How does a small protein get a grip on a site made mostly of loops? This one, on an ACR family protein from Xanthomonadales, mixes prolines and aromatic rings with charged side chains and exposed backbone, so a binder has to cover greasy surface without stranding polar groups. All structures and binding outcomes here are computed rather than measured.

Target sequence: MKTWFLAVLVLLAGCANAASPTYTPVTVVLHGQRFSVELATDNAQRQRGLMMRQSLPADHGMLFVFPRTEPQAFWMKNTLIPLDMLYFDAARQLVSMQLSVPPCRADPCPVYPSEGPARYVLELSGGTARRTGVQPGDELKIEGEIGPVR

Starting minibinder, 66 residues: QIFDLDPDDDIDSDLLKVFNEIFELKADMDEKVYESMIDFFSYKLPNYDFSFVEEDGKKVLKAEKK

Structure prediction before any mutation:
């Protein structure tokens, strides 16, 4: 009879304590589609990016946030999966994109510049932008806290 | 991931060759891509004037110190 009470308490405590704020990433909305994102808000995070990832869910990506609106360039060094690169200006409007950019495992790696100054870059699994139907001028909506950008 | 440049870099022929190798595989025929490359390099290395010229049927990045 004592084992029944212990089983009930463990289940309730386990469920209540499993939810942590650290499991709630920022969400972006683009062309009516929702994506959860990891943030890259400092130089170390932006330089790491999605390196060495074996997979990326179709509704997940990385949002790179810059302290200034400047010409940007990205590459696929040590990136193992194809990505879509979407460049946004300070008004969060899509200004240019590179679609299904191939992996690069060894130097030299190609470089992919923005078509003009960018403030935000969204990386998604390759083919997502085509499936979503995004177009230049589409607005990126950001839901949640970005925090400090350095 | 970002690709970035040190604004204090001096460009020599070996470094320029590396830059051309980096860009060659993705350089397509879209003029906007070449303009974007020039804008990026000019912004990051303001002591240089950059251009693309045609050599042997390829676009080649050139740099001239200001």
């Amino acid at each position: 009879m004592k084992t029944w009470f212990l089983a009930v308490l463990v289940l309730l405590a386990g469920c209540a304590n499993a939810a942590s704020p650290t499991y709630t990433p920022v969400t972006v909305v683009l062309h009516g589609q929702r994506f959860s994102v990891e943030l890259a808000t400092d130089n170390a995070q932006r330089q790491r990016g999605l390196m060495m990832r074996q997979s990326l869910p179709a509704d997940h990506g990385m949002l790179f946030v810059f302290p200034r609106t400047e010409p940007q360039a990205f590459w696929m060094k040590n990136t193992l999966i194809p990505l879509d690169m979407l460049y946004f200006d300070a008004a969060r409007q899509l200004v240019s994109m590179q679609l299904s950019v191939p992996p690069c495992r060894a130097d030299p790696c190609p470089v992919y510049p923005s078509e003009g100054p960018a403030r935000y870059v969204l990386e998604l699994s390759g083919g997502t932008a085509r499936r979503t139907g995004v177009q230049p001028g589409d607005e990126l909506k950001i839901e949640g806290e970005i925090g400090p950008v350095r | 991931q970002i690709f970035d440049l040190d604004p204090d870099d001096d460009i020599d022929s070996d470094l320029l060759k590396v830059f051309n190798e980096i860009f060659e595989l993705k350089a397509d025929m879209d003029e906007k891509v070449y303009e974007s490359m020039i804008d990026f390099f000019s912004y990051k290395l303001p002591n240089y004037d950059f251009s693309f010229v045609e050599e042997d049927g390829k676009k080649v990045l050139k740099a001239e110190k200001k």

At the outset, binder residues 1 to 3 run alongside the target's Ala73 to Trp75 and reach Arg46 and Gln47. The end of helix 1 and the following loop meet target Pro110 to Tyr112, while helix 2 spans target Glu70 to Ala73, Pro113 and Glu115. Each design makes replacements in the best binder so far, the working design, and is compared with it.

## Design 1: D9Q and K26Q

Consider D9Q with K26Q, which is predicted to improve binding. Binder position 9 makes no steady contact either way. In the loop after helix 1, Gln26 keeps the lysine's hydrogen bond to the backbone of target Val111 and still touches Pro110, but gives up Tyr112. The contacts don't explain the gain. Both replacements enter the working design.

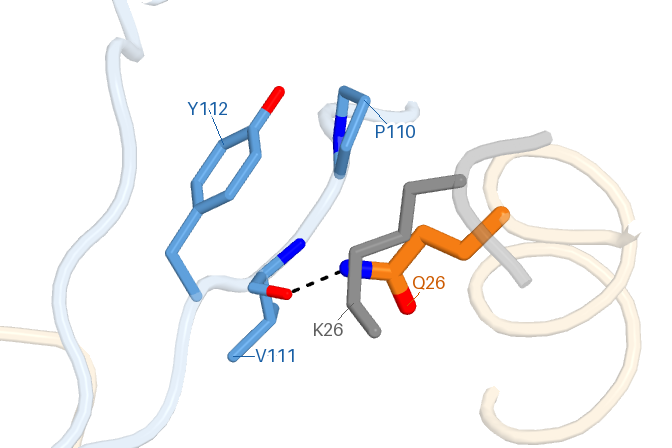
K26Q by target Pro110, Val111 and Tyr112, with the old binder laid onto the new pose, the old side chain gray, the new orange and the target blue. In every panel, a dashed line is a polar contact in that particular model; the text goes by what most predictions agree on, which may be fewer bonds.

## Design 2: L15I and F40E

On the matter of L15I and F40E, predicted binding suffers badly. Binder Leu15 has no steady target contact, whereas Phe40, on helix 2, rests against target Pro71, Gln72 and Ala73. The variant cannot be placed reliably, so its contacts are unknown. I suspect the cost of putting a carboxylate on a largely nonpolar patch. Neither replacement stays.

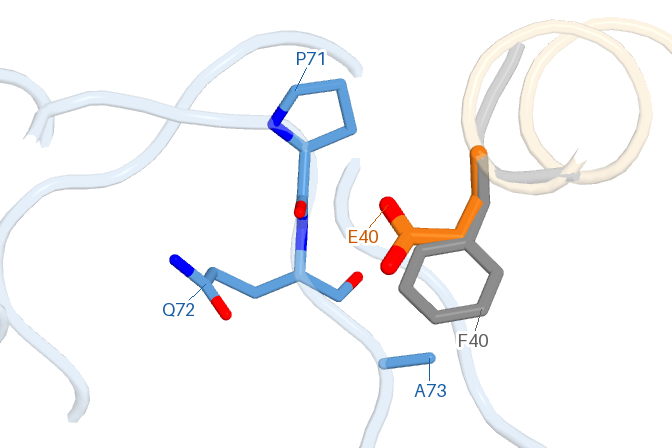
F40E by target Pro71, Gln72 and Ala73, with the variant laid onto the earlier pose.

## Design 3: M37F and D39L

Here's my read on M37F and D39L: probably a gain in predicted affinity. On helix 2, Phe37 covers target Val111 and Pro113, as methionine does, but with a rigid ring. Asp39 only grazes target Pro71, while Leu39 settles against it and Gly116. Burying more nonpolar surface is a plausible reason, though the credit can't be divided. Both carry forward.

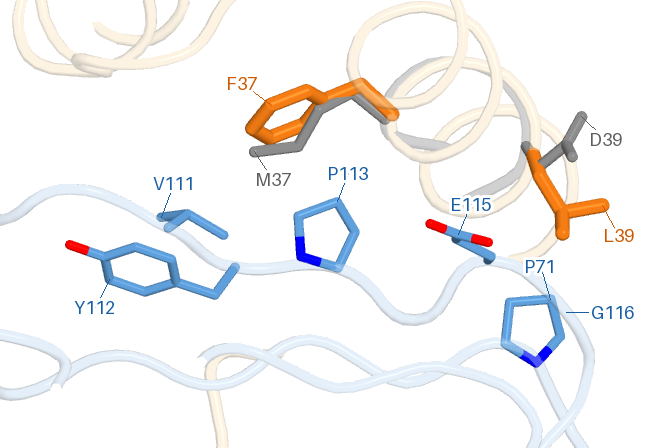
M37F and D39L with target Pro71, Val111, Tyr112, Pro113, Glu115 and Gly116.

## Design 4: D4E and V18Q

Let's talk about D4E and V18Q. They leave predicted binding about the same. Binder Asp4 has no steady contact, and the longer Glu4 reaches far enough to hydrogen bond with target Asn43 and Gln47. Position 18, in helix 1, stays out of the interface. The new bonds may merely replace bonds to water. The working design stands.

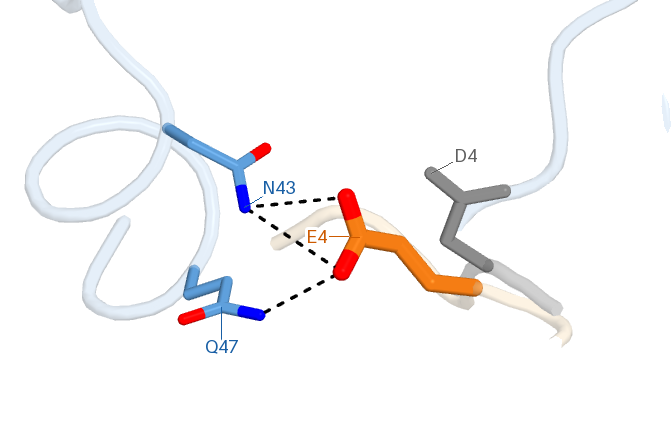
D4E with target Asn43 and Gln47.

## Design 5: F3I and L39Y

Flagging F3I with L39Y: probably far looser than the working design, by prediction. Binder Ile3 keeps the phenylalanine's backbone bond to target Ala73 and its contacts with Ala73, Phe74, Trp75 and Val111. Tyr39 adds target Pro117 to the leucine's neighbors. That doesn't account for the drop, although touching the same residues need not mean fitting them equally well. Both are dropped.

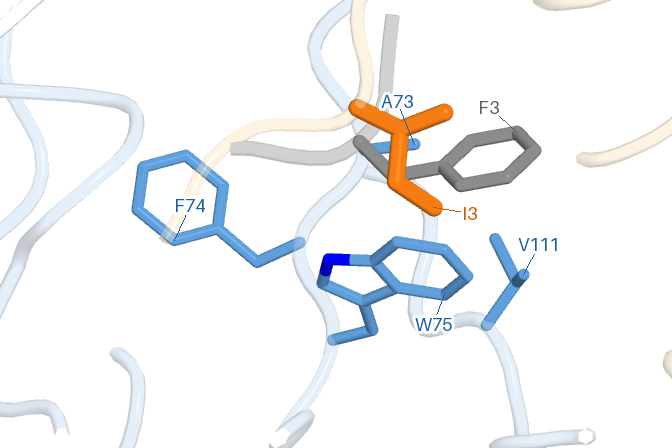
F3I with target Ala73, Phe74, Trp75 and Val111.

## Design 6: F37Y and L39S

What F37Y and L39S do, basically, is reduce predicted binding. Binder Tyr37 retains the ring contacts and adds a hydrogen bond to the backbone of target Val111. Ser39, however, loses Gly116 and hardly reaches Pro71, and binder Gln26 slips off Pro110. The lost nonpolar cover may outweigh the new bond. Phe37 and Leu39 remain.

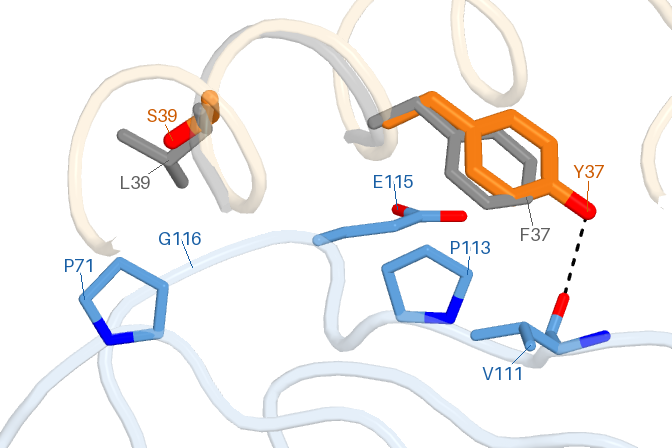
F37Y and L39S with target Pro71, Val111, Pro113, Glu115 and Gly116.

## Design 7: L25D and F40Y

Consider L25D with F40Y, which tends to worsen modelled binding. Binder Leu25, at the end of helix 1, lies across target Pro108, Cys109 and Pro110, while aspartate only brushes Pro108. Tyr40 keeps the phenylalanine's partners, and binder Lys44 loses a salt bridge to target Glu70. Uncovering the proline-rich loop looks the likelier cause. Neither is kept.

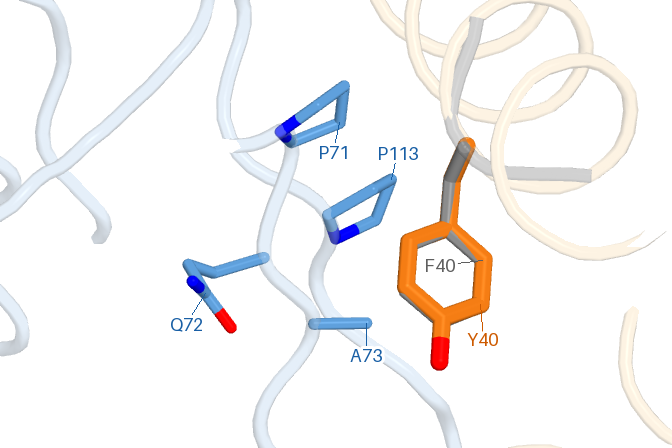
F40Y with target Pro71, Gln72, Ala73 and Pro113.

## Design 8: Q26R and F40W

On the matter of Q26R and F40W, predicted binding improves. Binder Arg26 keeps target Pro110 and the backbone bond to Val111, and its longer side chain reaches Tyr112. Trp40 lays a broader ring on the same Pro71 to Ala73 stretch. Either could supply the gain, which comes despite binder Lys32 losing its salt bridge to target Glu115. Both join the working design.

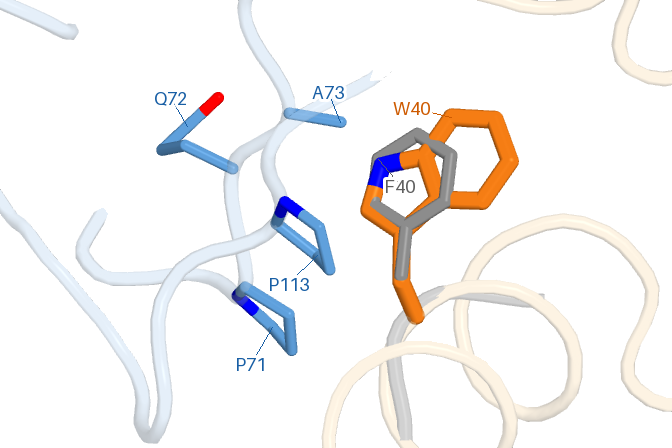
F40W with target Pro71, Gln72, Ala73 and Pro113.

## Design 9: F37N and L39E

Here's my read on F37N and L39E: probably a large loss in predicted affinity. Binder Asn37 keeps target Pro113 but loses Val111, Glu39 keeps Pro71 but loses Gly116, and binder Ser36 comes away from Pro113. Polar groups are presumably poor substitutes here, since they are costly to strip of water and find no hydrogen-bond partner. Both are discarded.

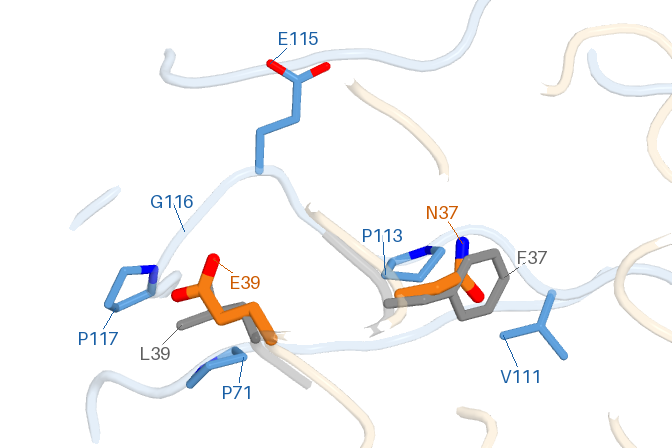
L39E and F37N with target Pro71, Val111, Pro113, Glu115, Gly116 and Pro117.

## Design 10: I2F and F3M

Let's talk about I2F and F3M. They make no real difference to computed binding. Binder Phe2 takes over the isoleucine's contacts with target Arg46, Gln47, Phe66 and Phe74. Met3 holds Phe74 and Trp75 but covers neither Ala73 nor Val111. Both backbone bonds survive, while binder Gln1 shifts toward target Arg48 to Leu50. This segment seems to accept some hydrophobic exchanges, unless the effects cancel. The working design is unchanged.

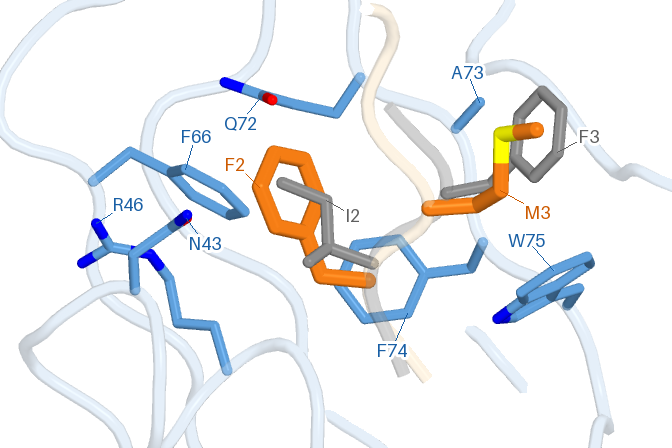
I2F and F3M with target Asn43, Arg46, Phe66 and Gln72 through Trp75.

## Design 11: F3I and D28Y

Flagging F3I with D28Y: likely looser than the working design in the model. Binder Ile3 again keeps the phenylalanine's partners. In the loop, Tyr28 loses the aspartate's faint touch on target Gln98, while binder Ile22 and Arg26 leave Pro110. Both Ile3 designs lose ground, so branching close to the backbone may fit worse here than phenylalanine or methionine does. Neither replacement stays.

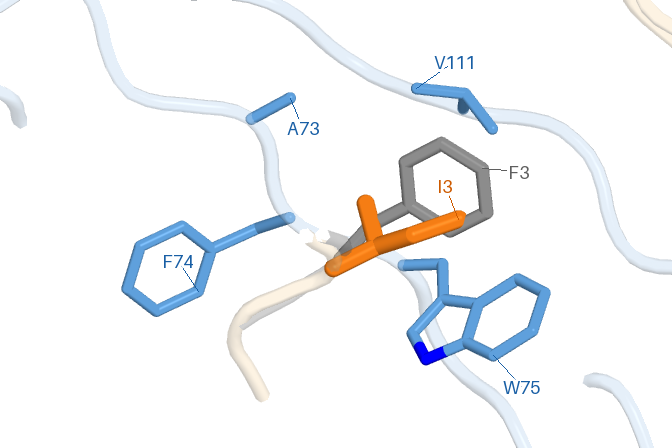
F3I beside target Ala73, Phe74, Trp75 and Val111.

## Design 12: F37I and W40L

What F37I and W40L do, basically, is cut predicted binding sharply. Binder Ile37 loses steady contact with target Val111 and Pro113, and Leu40 keeps Pro71 and Ala73 but not Gln72. Helix 1 also rearranges, gaining contacts at Val111 and shedding others along Pro108 to Pro110. Both newcomers are hydrophobic, so reach and shape evidently matter too. The rings stay.

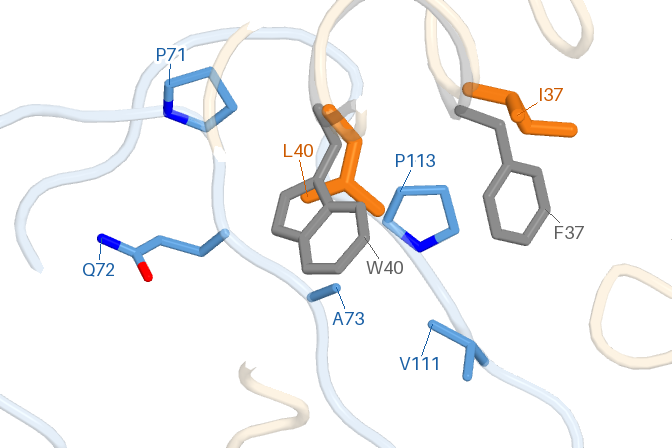
W40L and F37I with target Pro71, Gln72, Ala73, Val111 and Pro113.

## Design 13: K32Y and W40M

Consider K32Y with W40M, which is expected to worsen binding greatly. On helix 2, Tyr32 loses the lysine's contact with target Glu115. Met40 touches Ala73 and Pro113 but abandons Pro71 and Gln72. A flexible chain probably can't replace a flat ring against that proline, though position 32 may share the blame. Both are dropped.

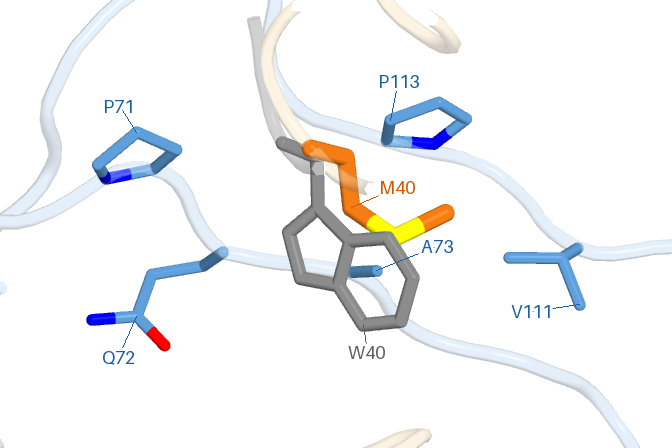
W40M with target Pro71, Gln72, Ala73, Val111 and Pro113.

## Design 14: F3W and Y43R

On the matter of F3W and Y43R, modelled binding suffers heavily. Binder Trp3 loses target Phe74. On helix 2, Tyr43 hydrogen bonds to target Glu70 and leans on Pro71; arginine forms a salt bridge with Glu70 instead, but leaves Pro71 and approaches the like-charged target Arg68. The whole binder shifts, so either repulsion or crowding could be responsible. Neither is adopted.

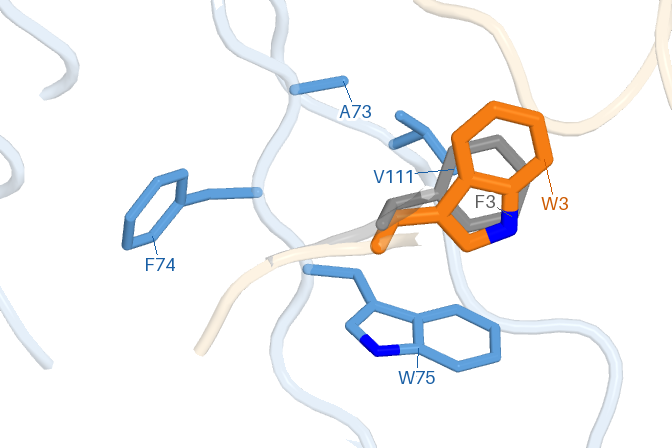
F3W with target Ala73, Phe74, Trp75 and Val111.

## Design 15: F37T and L39V

Here's my read on F37T and L39V: probably a loss in computed affinity. Binder Thr37 loses target Val111 and only skims Pro113, while Val39 keeps Pro71 without reaching Gly116. These short, branched side chains seem to leave gaps, and a new hydrogen bond from binder Arg26 to target Gln98 doesn't make up for them. The working design holds.

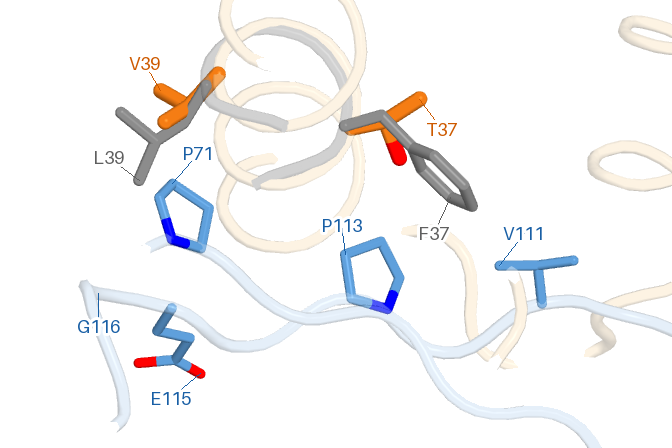
L39V and F37T with target Pro71, Val111, Pro113, Glu115 and Gly116.

## Design 16: I2R and Y43N

Let's talk about I2R and Y43N. They hurt predicted binding badly. Binder Arg2 gains a hydrogen bond to target Asn43, but loses Gln47 and brings positive charge next to Arg46. The binder's own Asn43 makes no steady contact, giving up target Glu70 and Pro71, and the pose moves. Repulsion and the missing tyrosine are both plausible causes. Both replacements are discarded.

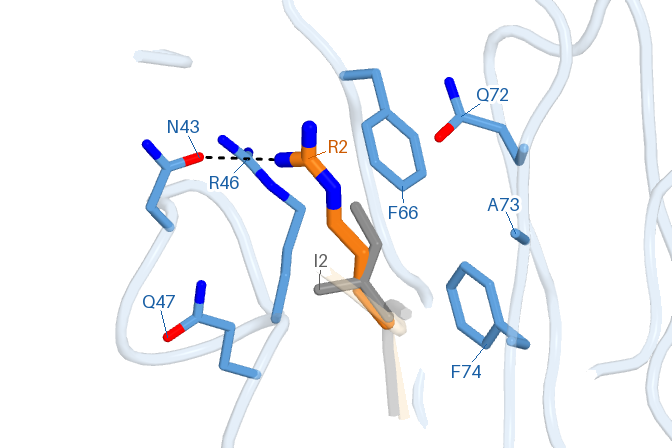
I2R with target Asn43, Arg46, Gln47, Phe66, Gln72, Ala73 and Phe74.

## Design 17: Q1Y and Y43K

Flagging Q1Y with Y43K: predicted to be much looser than the working design. Binder Gln1 hydrogen bonds to the backbone of target Gln47, Trp75 and Lys77 and nestles against Met51, while Tyr43 holds Glu70 and Pro71. With both changed, no trustworthy arrangement emerges, so I can't say which loss matters more. Neither carries forward.

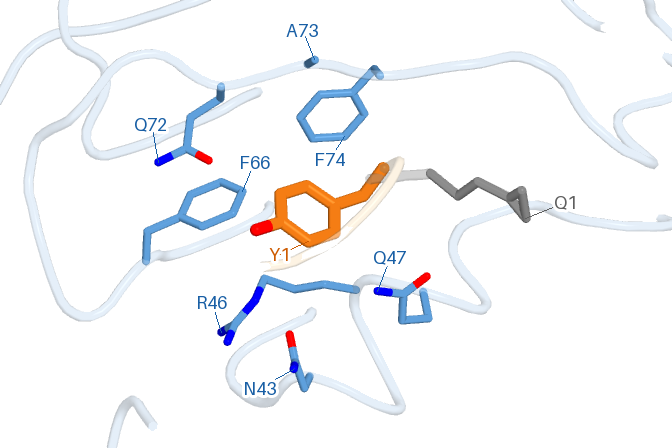
Q1Y with target Asn43, Arg46, Gln47, Phe66, Gln72, Ala73 and Phe74.

## Design 18: I2Y and W40F

What I2Y and W40F do, basically, is weaken predicted binding. Binder Tyr2 keeps the isoleucine's partners, and Phe40 keeps the tryptophan's, so the contacts offer no explanation. The smaller ring at 40 may cover less surface, which would fit design 8, or the hydroxyl at 2 may sit poorly near target Phe66 and Phe74. Both are left out.

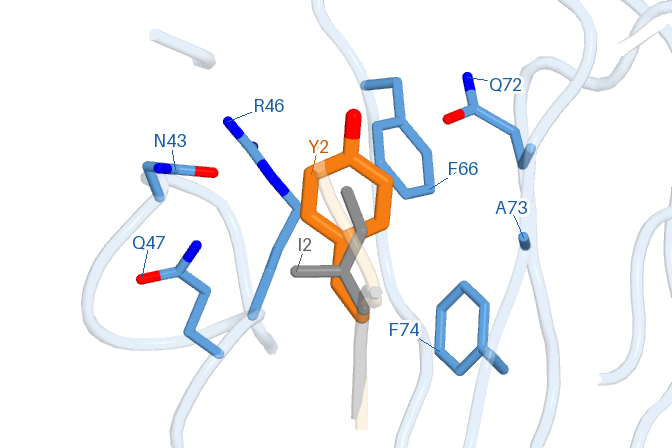
I2Y with target Asn43, Arg46, Gln47, Phe66, Gln72, Ala73 and Phe74.

## What this target wants

The best overall is design 8, which differs from the start by D9Q, K26R, M37F, D39L and F40W. It is predicted to bind far better, with a confidently modelled interface.

Final sequence: QIFDLDPDQDIDSDLLKVFNEIFELRADMDEKVYESFILWFSYKLPNYDFSFVEEDGKKVLKAEKK

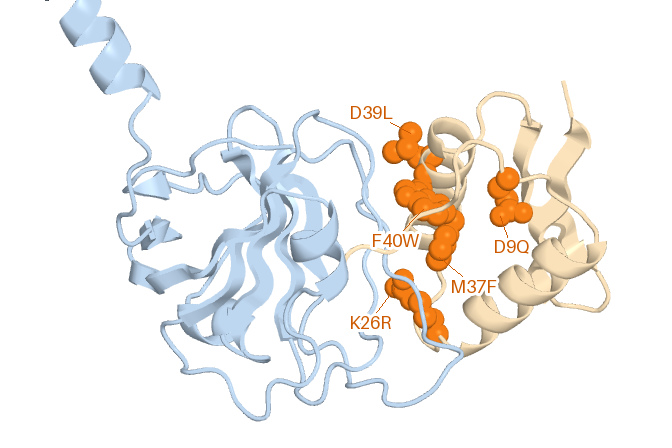
The final complex, with the target pale blue, the binder pale orange and side chains that differ from the start as orange spheres.

Since replacements come in pairs, preferences at single positions are inferences. At the binder's N-terminus, the predictions favor Gln1, Ile2 and Phe3, with backbone bonds to target Arg46, Ala73 and Trp75 and hydrophobic side chains against Phe66, Phe74 and Trp75. Phe2 with Met3 does about as well. Along target Pro108 to Tyr112, they favor nonpolar cover from binder Ile22 and Leu25, plus a long side chain at 26, such as arginine, that can bond to the Val111 backbone.

On helix 2, they favor Phe37 over target Val111 and Pro113, Leu39 against Pro71 and Gly116, a broad ring such as Trp40 across Pro71 to Ala73, and Tyr43, which offers both a hydrogen bond to Glu70 and a ring for Pro71.

They argue against short or polar side chains at binder positions 37 and 39, acids at 25 and 40, nonaromatic residues at 40 and 43, isoleucine or tryptophan at 3, and positive charge near target Arg46 or Arg68. An extra hydrogen bond or salt bridge is no reason to give up well-fitted nonpolar contact on this site.